A minibinder against 2-keto-4-pentenoate hydratase

The starting design was a 72-residue minibinder that lay mainly against loops of its target, 2-keto-4-pentenoate hydratase from Ferrovibrio. All structures and binding outcomes described here were computational predictions, with no experiment behind them.

Target sequence: MTQIAAIIDQLLAARRGGLLLQPTEDLSGFDAVYAIQSGVMAKLGEVGGWKVGRWDAGSPLFYAPISADLIRPAPDTRQPEECRLRGAELEVAFRIDAKLPSPGSHDFLPALAACVTPMAVFEIVDSRLADPKSASKLWNLADVQLNAGLVCGTPLEMSWQPEDFSHPQVQLTADGADVVAGPAMLNTSTPFGMLADLVRSCGAHCGGVQPGQIVTTGSFTGLRFFAKGTQLTGCIANLPPVSVSFAA

Starting design: MRKFIWAYDDDDQDQGVIFDDDGTDPLYNATLTRDDDDDATTATATLTDVDTNETREVTATYDGDGWYVDLD

Residues labelled "target" belong to the enzyme, and all others to the binder. W6 and F19 rested on target P132 and K133, while V17, F19, P26 and V50 gathered around target F225. Y8 hydrogen-bonded to target E89, and Q15 to target R224. D25 and D51 formed salt bridges with target R84 and R86, respectively. Each mutant was made from, and compared with, the best design so far, called the parent.

Mutant 1. D11N was tried, and predicted binding rose. In its loop, D11 had only grazed target N187 and S219. The asparagine kept these light contacts and also brushed target M185, L186 and G218, while the D51 salt bridge was lost. Removing a charge from an acidic loop may have helped, although such faint contacts did not establish the cause. This mutant became the parent.

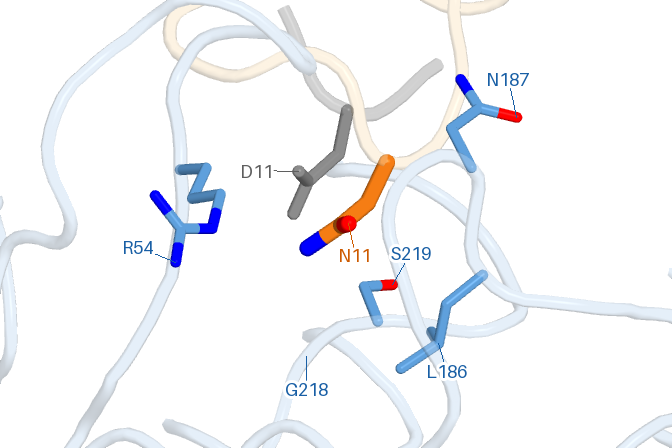
D11N, with the old side chain in gray, the new one in orange, and target R54, L186, N187, G218 and S219 in blue. Each close-up shows one of several predicted models, with close polar atoms joined by dashes; a bond that most other predictions lack is treated as absent in the text.

Mutant 2. Binding was modelled for D10K with F19Y, which hurt it greatly. Loop residue D10 had lain against target W55 and D56 and hydrogen-bonded to target D56 and N187, whereas lysine found no lasting partner. On strand 2, Y19 kept target K133 but lost target P132 and F225, perhaps because a hydroxyl suited that nonpolar patch poorly. The binder also shifted, and neither mutation could be blamed alone. The parent was kept.

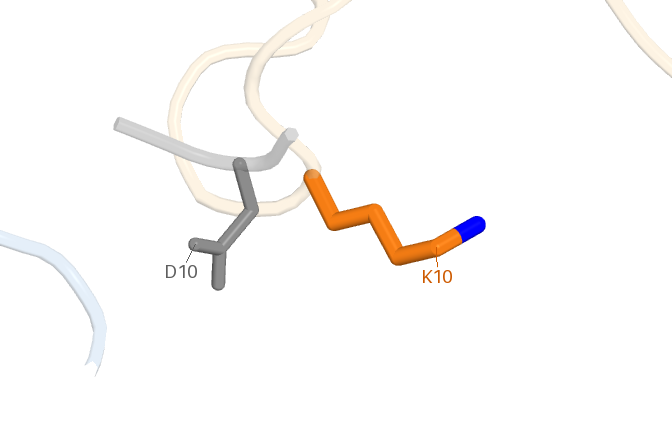
D10K, with the old binder laid onto the new pose and no target residue near enough to draw.

Mutant 3. When introduced together, Y8F and F19Y severely impaired predicted binding. Without its hydroxyl, loop residue 8 lost the hydrogen bond to target E89 and exchanged target Q145 and L146 for target P132 and K133. Y19 again held only target K133, and W6 lost target P132 and L146. Weaker packing across this aromatic cluster probably contributed, and the pair was discarded.

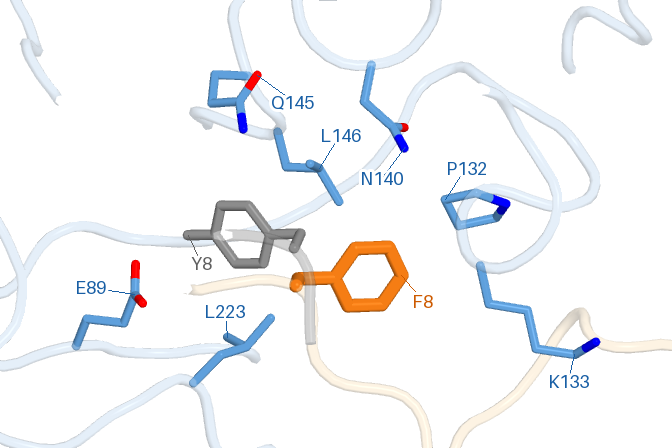
Y8F with target E89, P132, K133, N140, Q145, L146 and L223.

Mutant 4. With V17T, binding held about steady in the model. Both residues leaned on target F225 from strand 2. Threonine has nearly the same branched shape as valine, which may explain why its added polarity was tolerated. The parent retained V17.

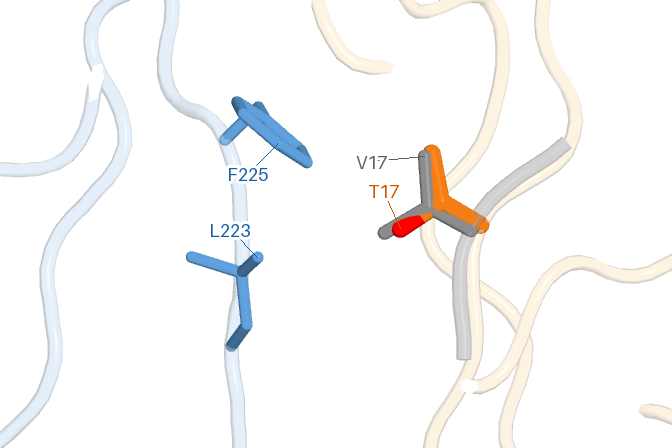
V17T beside target L223 and F225.

Mutant 5. Evaluation of W6F with T24S showed that the pair helped predicted binding. The smaller ring at loop position 6 kept the tryptophan's contacts with target P132, K133 and L146 and added target L223, suggesting a better hydrophobic fit. In another loop, S24 preserved a backbone hydrogen bond to target R84 but lost the threonine's bond to target A130. Elsewhere, D10 and Q15 gained hydrogen bonds to the backbone of target R54 and L223, respectively. The mutations were not tested separately, and both entered the parent.

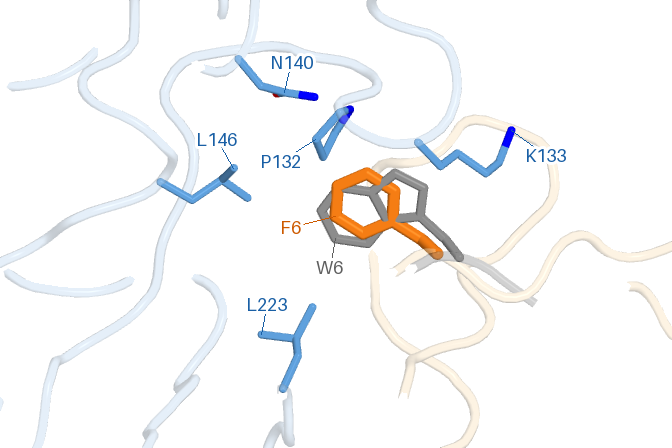
W6F among target P132, K133, N140, L146 and L223.

Mutant 6. Introducing F6M and N11Q greatly weakened computed binding. Methionine stayed on target P132 and K133 but lost target L146 and L223, so a flexible chain may have filled the site less well than a flat ring. Q11 added target S219 to the asparagine's contact with target G218. Y8 also parted from target Q145, and D21 from target K133. Neither mutation was kept.

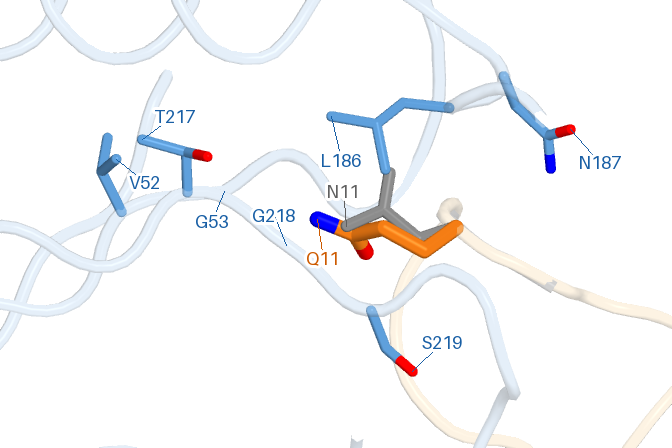
N11Q with target residues including L186, N187, G218 and S219.

Mutant 7. D9V and D10Q were tried together, and modelled binding dropped. Loop residue D9 had touched target F62, but valine made no stable contact. D10 had rested on target W55 and hydrogen-bonded to target R54, N187 and T188, whereas the longer glutamine merely skimmed target G218 and S219. With the bond from Y8 to target E89 also gone, the loop appeared less well anchored. The parent stood.

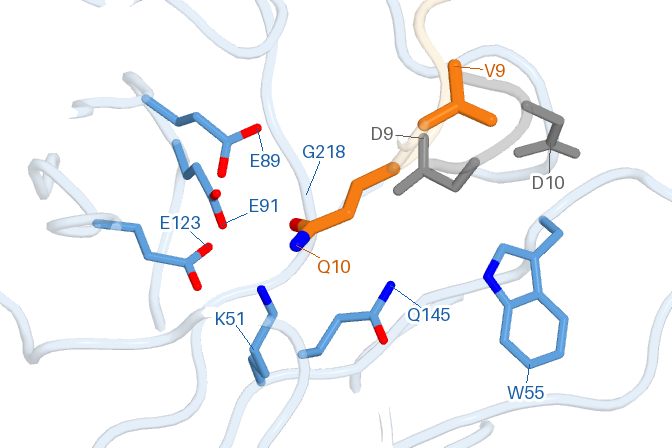
D10Q and D9V, with the old binder laid onto the new pose and target residues including W55, E89, Q145 and G218.

Mutant 8. Binding was computed for Y8D with Q15W, which hurt it. D8 kept target L223 and a backbone hydrogen bond to target Q145, but replaced the bond to target E89 with a nearby, presumably repulsive, negative charge. On strand 2, W15 lay against target T221 and G222 without the glutamine's hydrogen bonds to target L223 and R224. Either change could have caused the decline, and both were dropped.

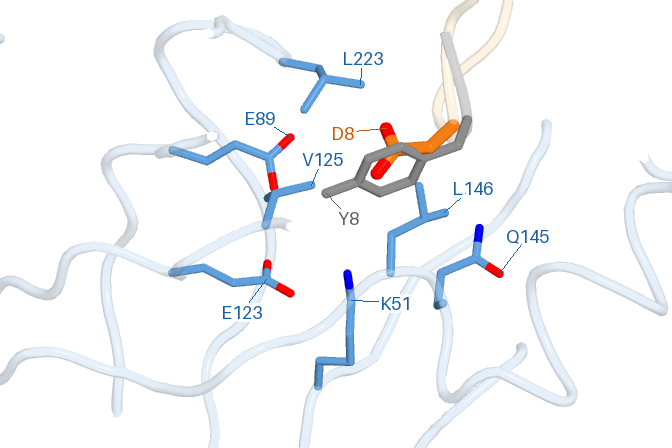
Y8D with target residues including E89, Q145, L146 and L223.

Mutant 9. When placed in the parent, Q15E, F19L, D21E and T31V impaired predicted binding. E15 still bonded to the backbone of target L223 but lost target R224, despite their opposite charges. L19 left target P132, K133 and F225 for target L85. Loop residue 21 lost its backbone hydrogen bond to target K133, and residue 31 on strand 3 its faint contact with target R224. The binder moved as a whole, obscuring the individual effects, and the parent was retained.

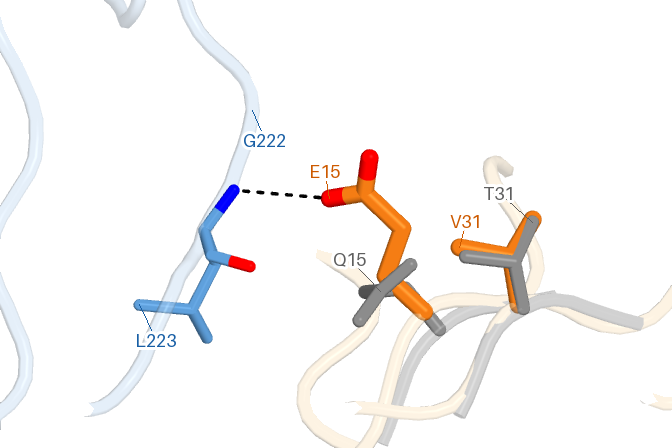
Q15E and T31V with target G222 and L223, the old binder being laid onto the new pose.

Mutant 10. D10T was tried, and predicted binding stayed much the same. Threonine gave up the aspartate's hydrogen bonds for glancing contacts around target N187 and S219. The binder settled differently, with F6 losing target P132, K133 and L223, while I5 met target K133 and A7 met target G222 and L223. This new packing may have offset the losses. The parent kept D10.

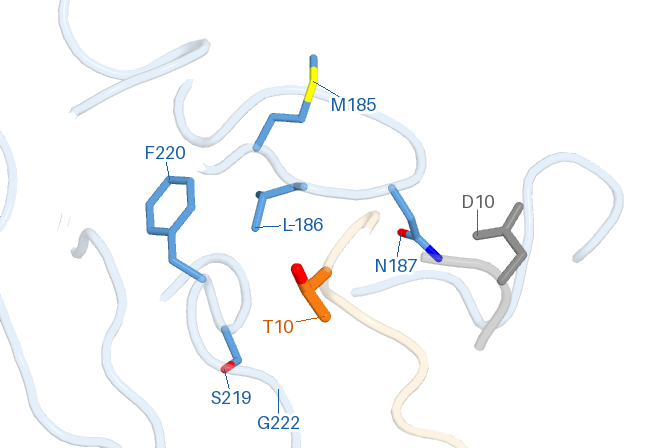
D10T with target M185, L186, N187, S219, F220 and G222, the old binder being laid onto the new pose.

Mutant 11. Binding was modelled for G16L with D21Y, and it suffered badly. G16 on strand 2 had just reached target L223, whereas leucine made no persistent contact. Y21 only grazed target K133, without the former backbone hydrogen bond. F6 lost target L223, and Y8 its bonds to target E89 and Q145, suggesting that the mutations disturbed neighbouring interactions. Both were discarded.

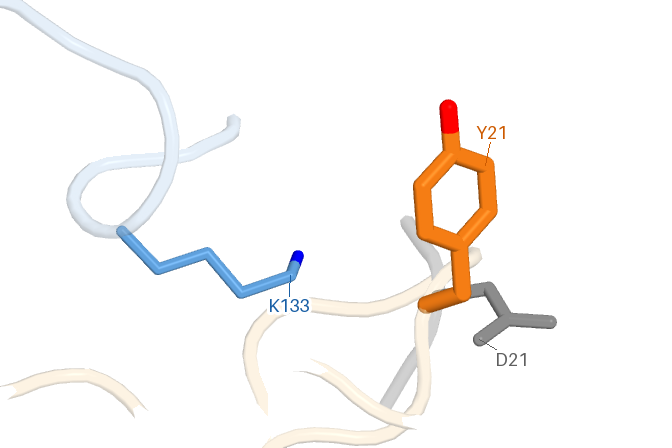
D21Y beside target K133.

Mutant 12. Introduced alone, Y8F sharply impaired predicted binding. As in mutant 3, the ring moved to target P132 and K133, keeping target L223 but losing target E89, Q145 and L146. F6 lost target P132 and L223, and D9 lost target F62. In this parent, the hydroxyl probably helped to position the loop, and nothing made up for its removal. Y8 was retained.

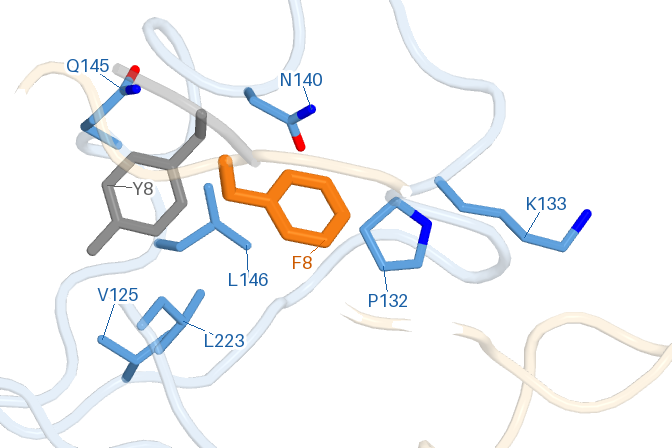
Y8F with target V125, P132, K133, N140, Q145, L146 and L223.

Mutant 13. With Q15V, computed binding fell steeply. Valine still touched target G222 but lacked the reach and the amide that had let glutamine hydrogen-bond to target R224 and the backbone of target L223. F6, Y8 and D9 also lost contacts. Glutamine thus seemed to steady this region, consistent with the declines in mutants 8 and 9. The parent was unchanged.

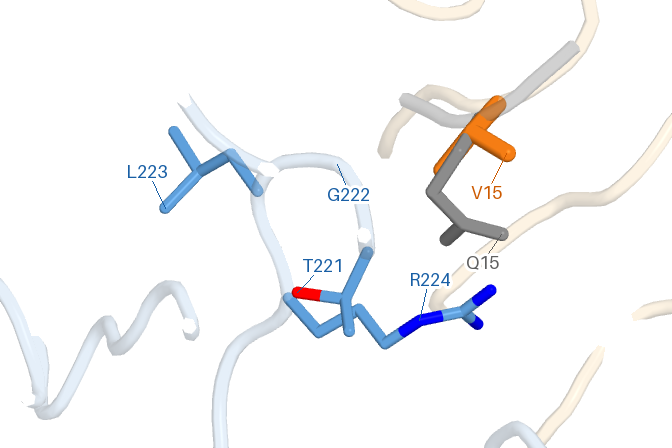
Q15V beside target T221, G222, L223 and R224.

Mutant 14. D21G was evaluated and hurt predicted binding greatly. The backbone hydrogen bond to target K133 dwindled to a faint contact, F6 lost target P132 and L223, and Y8 lost its bond to target E89. A backbone bond gained between V50 and target A227 did not compensate. Because glutamate and tyrosine at position 21 had also lacked the bond to target K133, aspartate may have favored the loop shape needed to form it. D21 stayed.

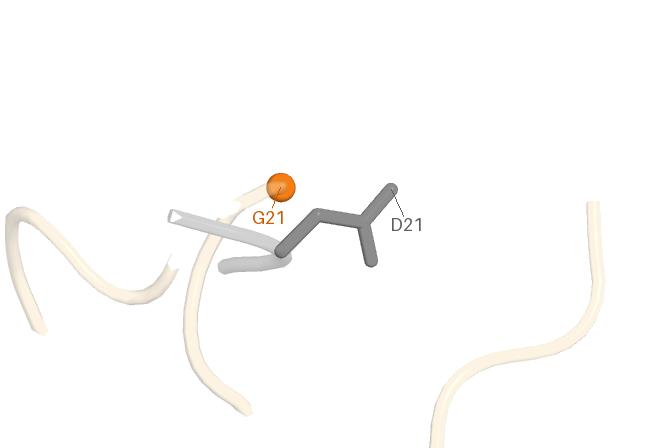
D21G, with no target residue near enough to draw.

Mutant 15. When introduced together, Y8F, F19W, T31D and T42V improved predicted binding. F8 gave up the tyrosine's hydrogen bonds but nestled among target P132, K133, N140, L146 and L223, while F6 lost target P132 and L223. The larger W19 kept target P132, K133 and F225 and added target L85. D31 turned a faint contact with target R224 into a salt bridge, and position 42 on strand 4 made no stable target contact before or after. D10 gained a salt bridge with target K137 and a backbone bond to target W55, though it approached the like-charged target D56. Since Y8F alone had been damaging, its companions presumably compensated for it or changed its fit, but none could be credited singly. The whole set was kept.

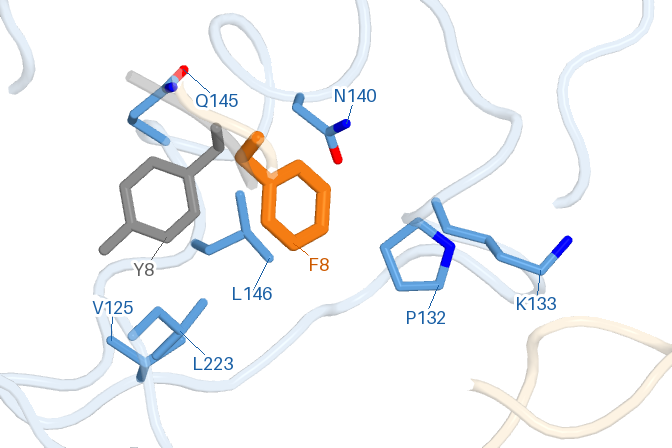
Y8F amid target V125, P132, K133, N140, Q145, L146 and L223.

Mutant 15 was the best design overall, carrying W6F, Y8F, D11N, F19W, T24S, T31D and T42V. Its interface was modelled with confidence, and its predicted binding was far better than that of the starting design.

Final design: MRKFIFAFDDNDQDQGVIWDDDGSDPLYNADLTRDDDDDATVATATLTDVDTNETREVTATYDGDGWYVDLD

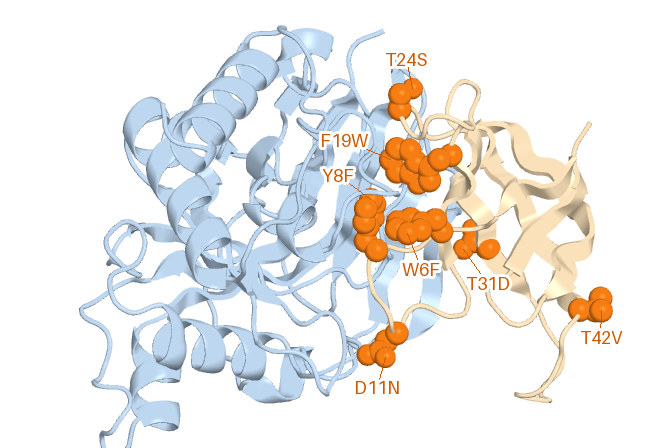
The final complex, with the target in pale blue, the binder in pale orange and side chains that differ from the start as orange spheres.

For this target, the predictions favored aromatic rings at binder positions 6, 8 and 19, covering target P132, K133, L146, L223 and F225, with a small branched residue at 17. Phenylalanine at 6 and tryptophan at 19 featured in improved combinations, while tyrosine was preferred at 8 unless F19W, T31D and T42V accompanied the change. Around this core, the models favored asparagine at 11, glutamine at 15 for hydrogen bonding, aspartate at 21, and acidic residues at 10, 25, 31 and 51 facing target K137, R84, R224 and R86, respectively. They disfavored valine at 15, glycine at 21 and removal of the Y8 hydroxyl on its own. With less certainty, because these changes were tested only in combination, they also argued against methionine at 6, aspartate at 8 beside target E89, long side chains at 10, bulk at 16, and tyrosine or leucine at 19.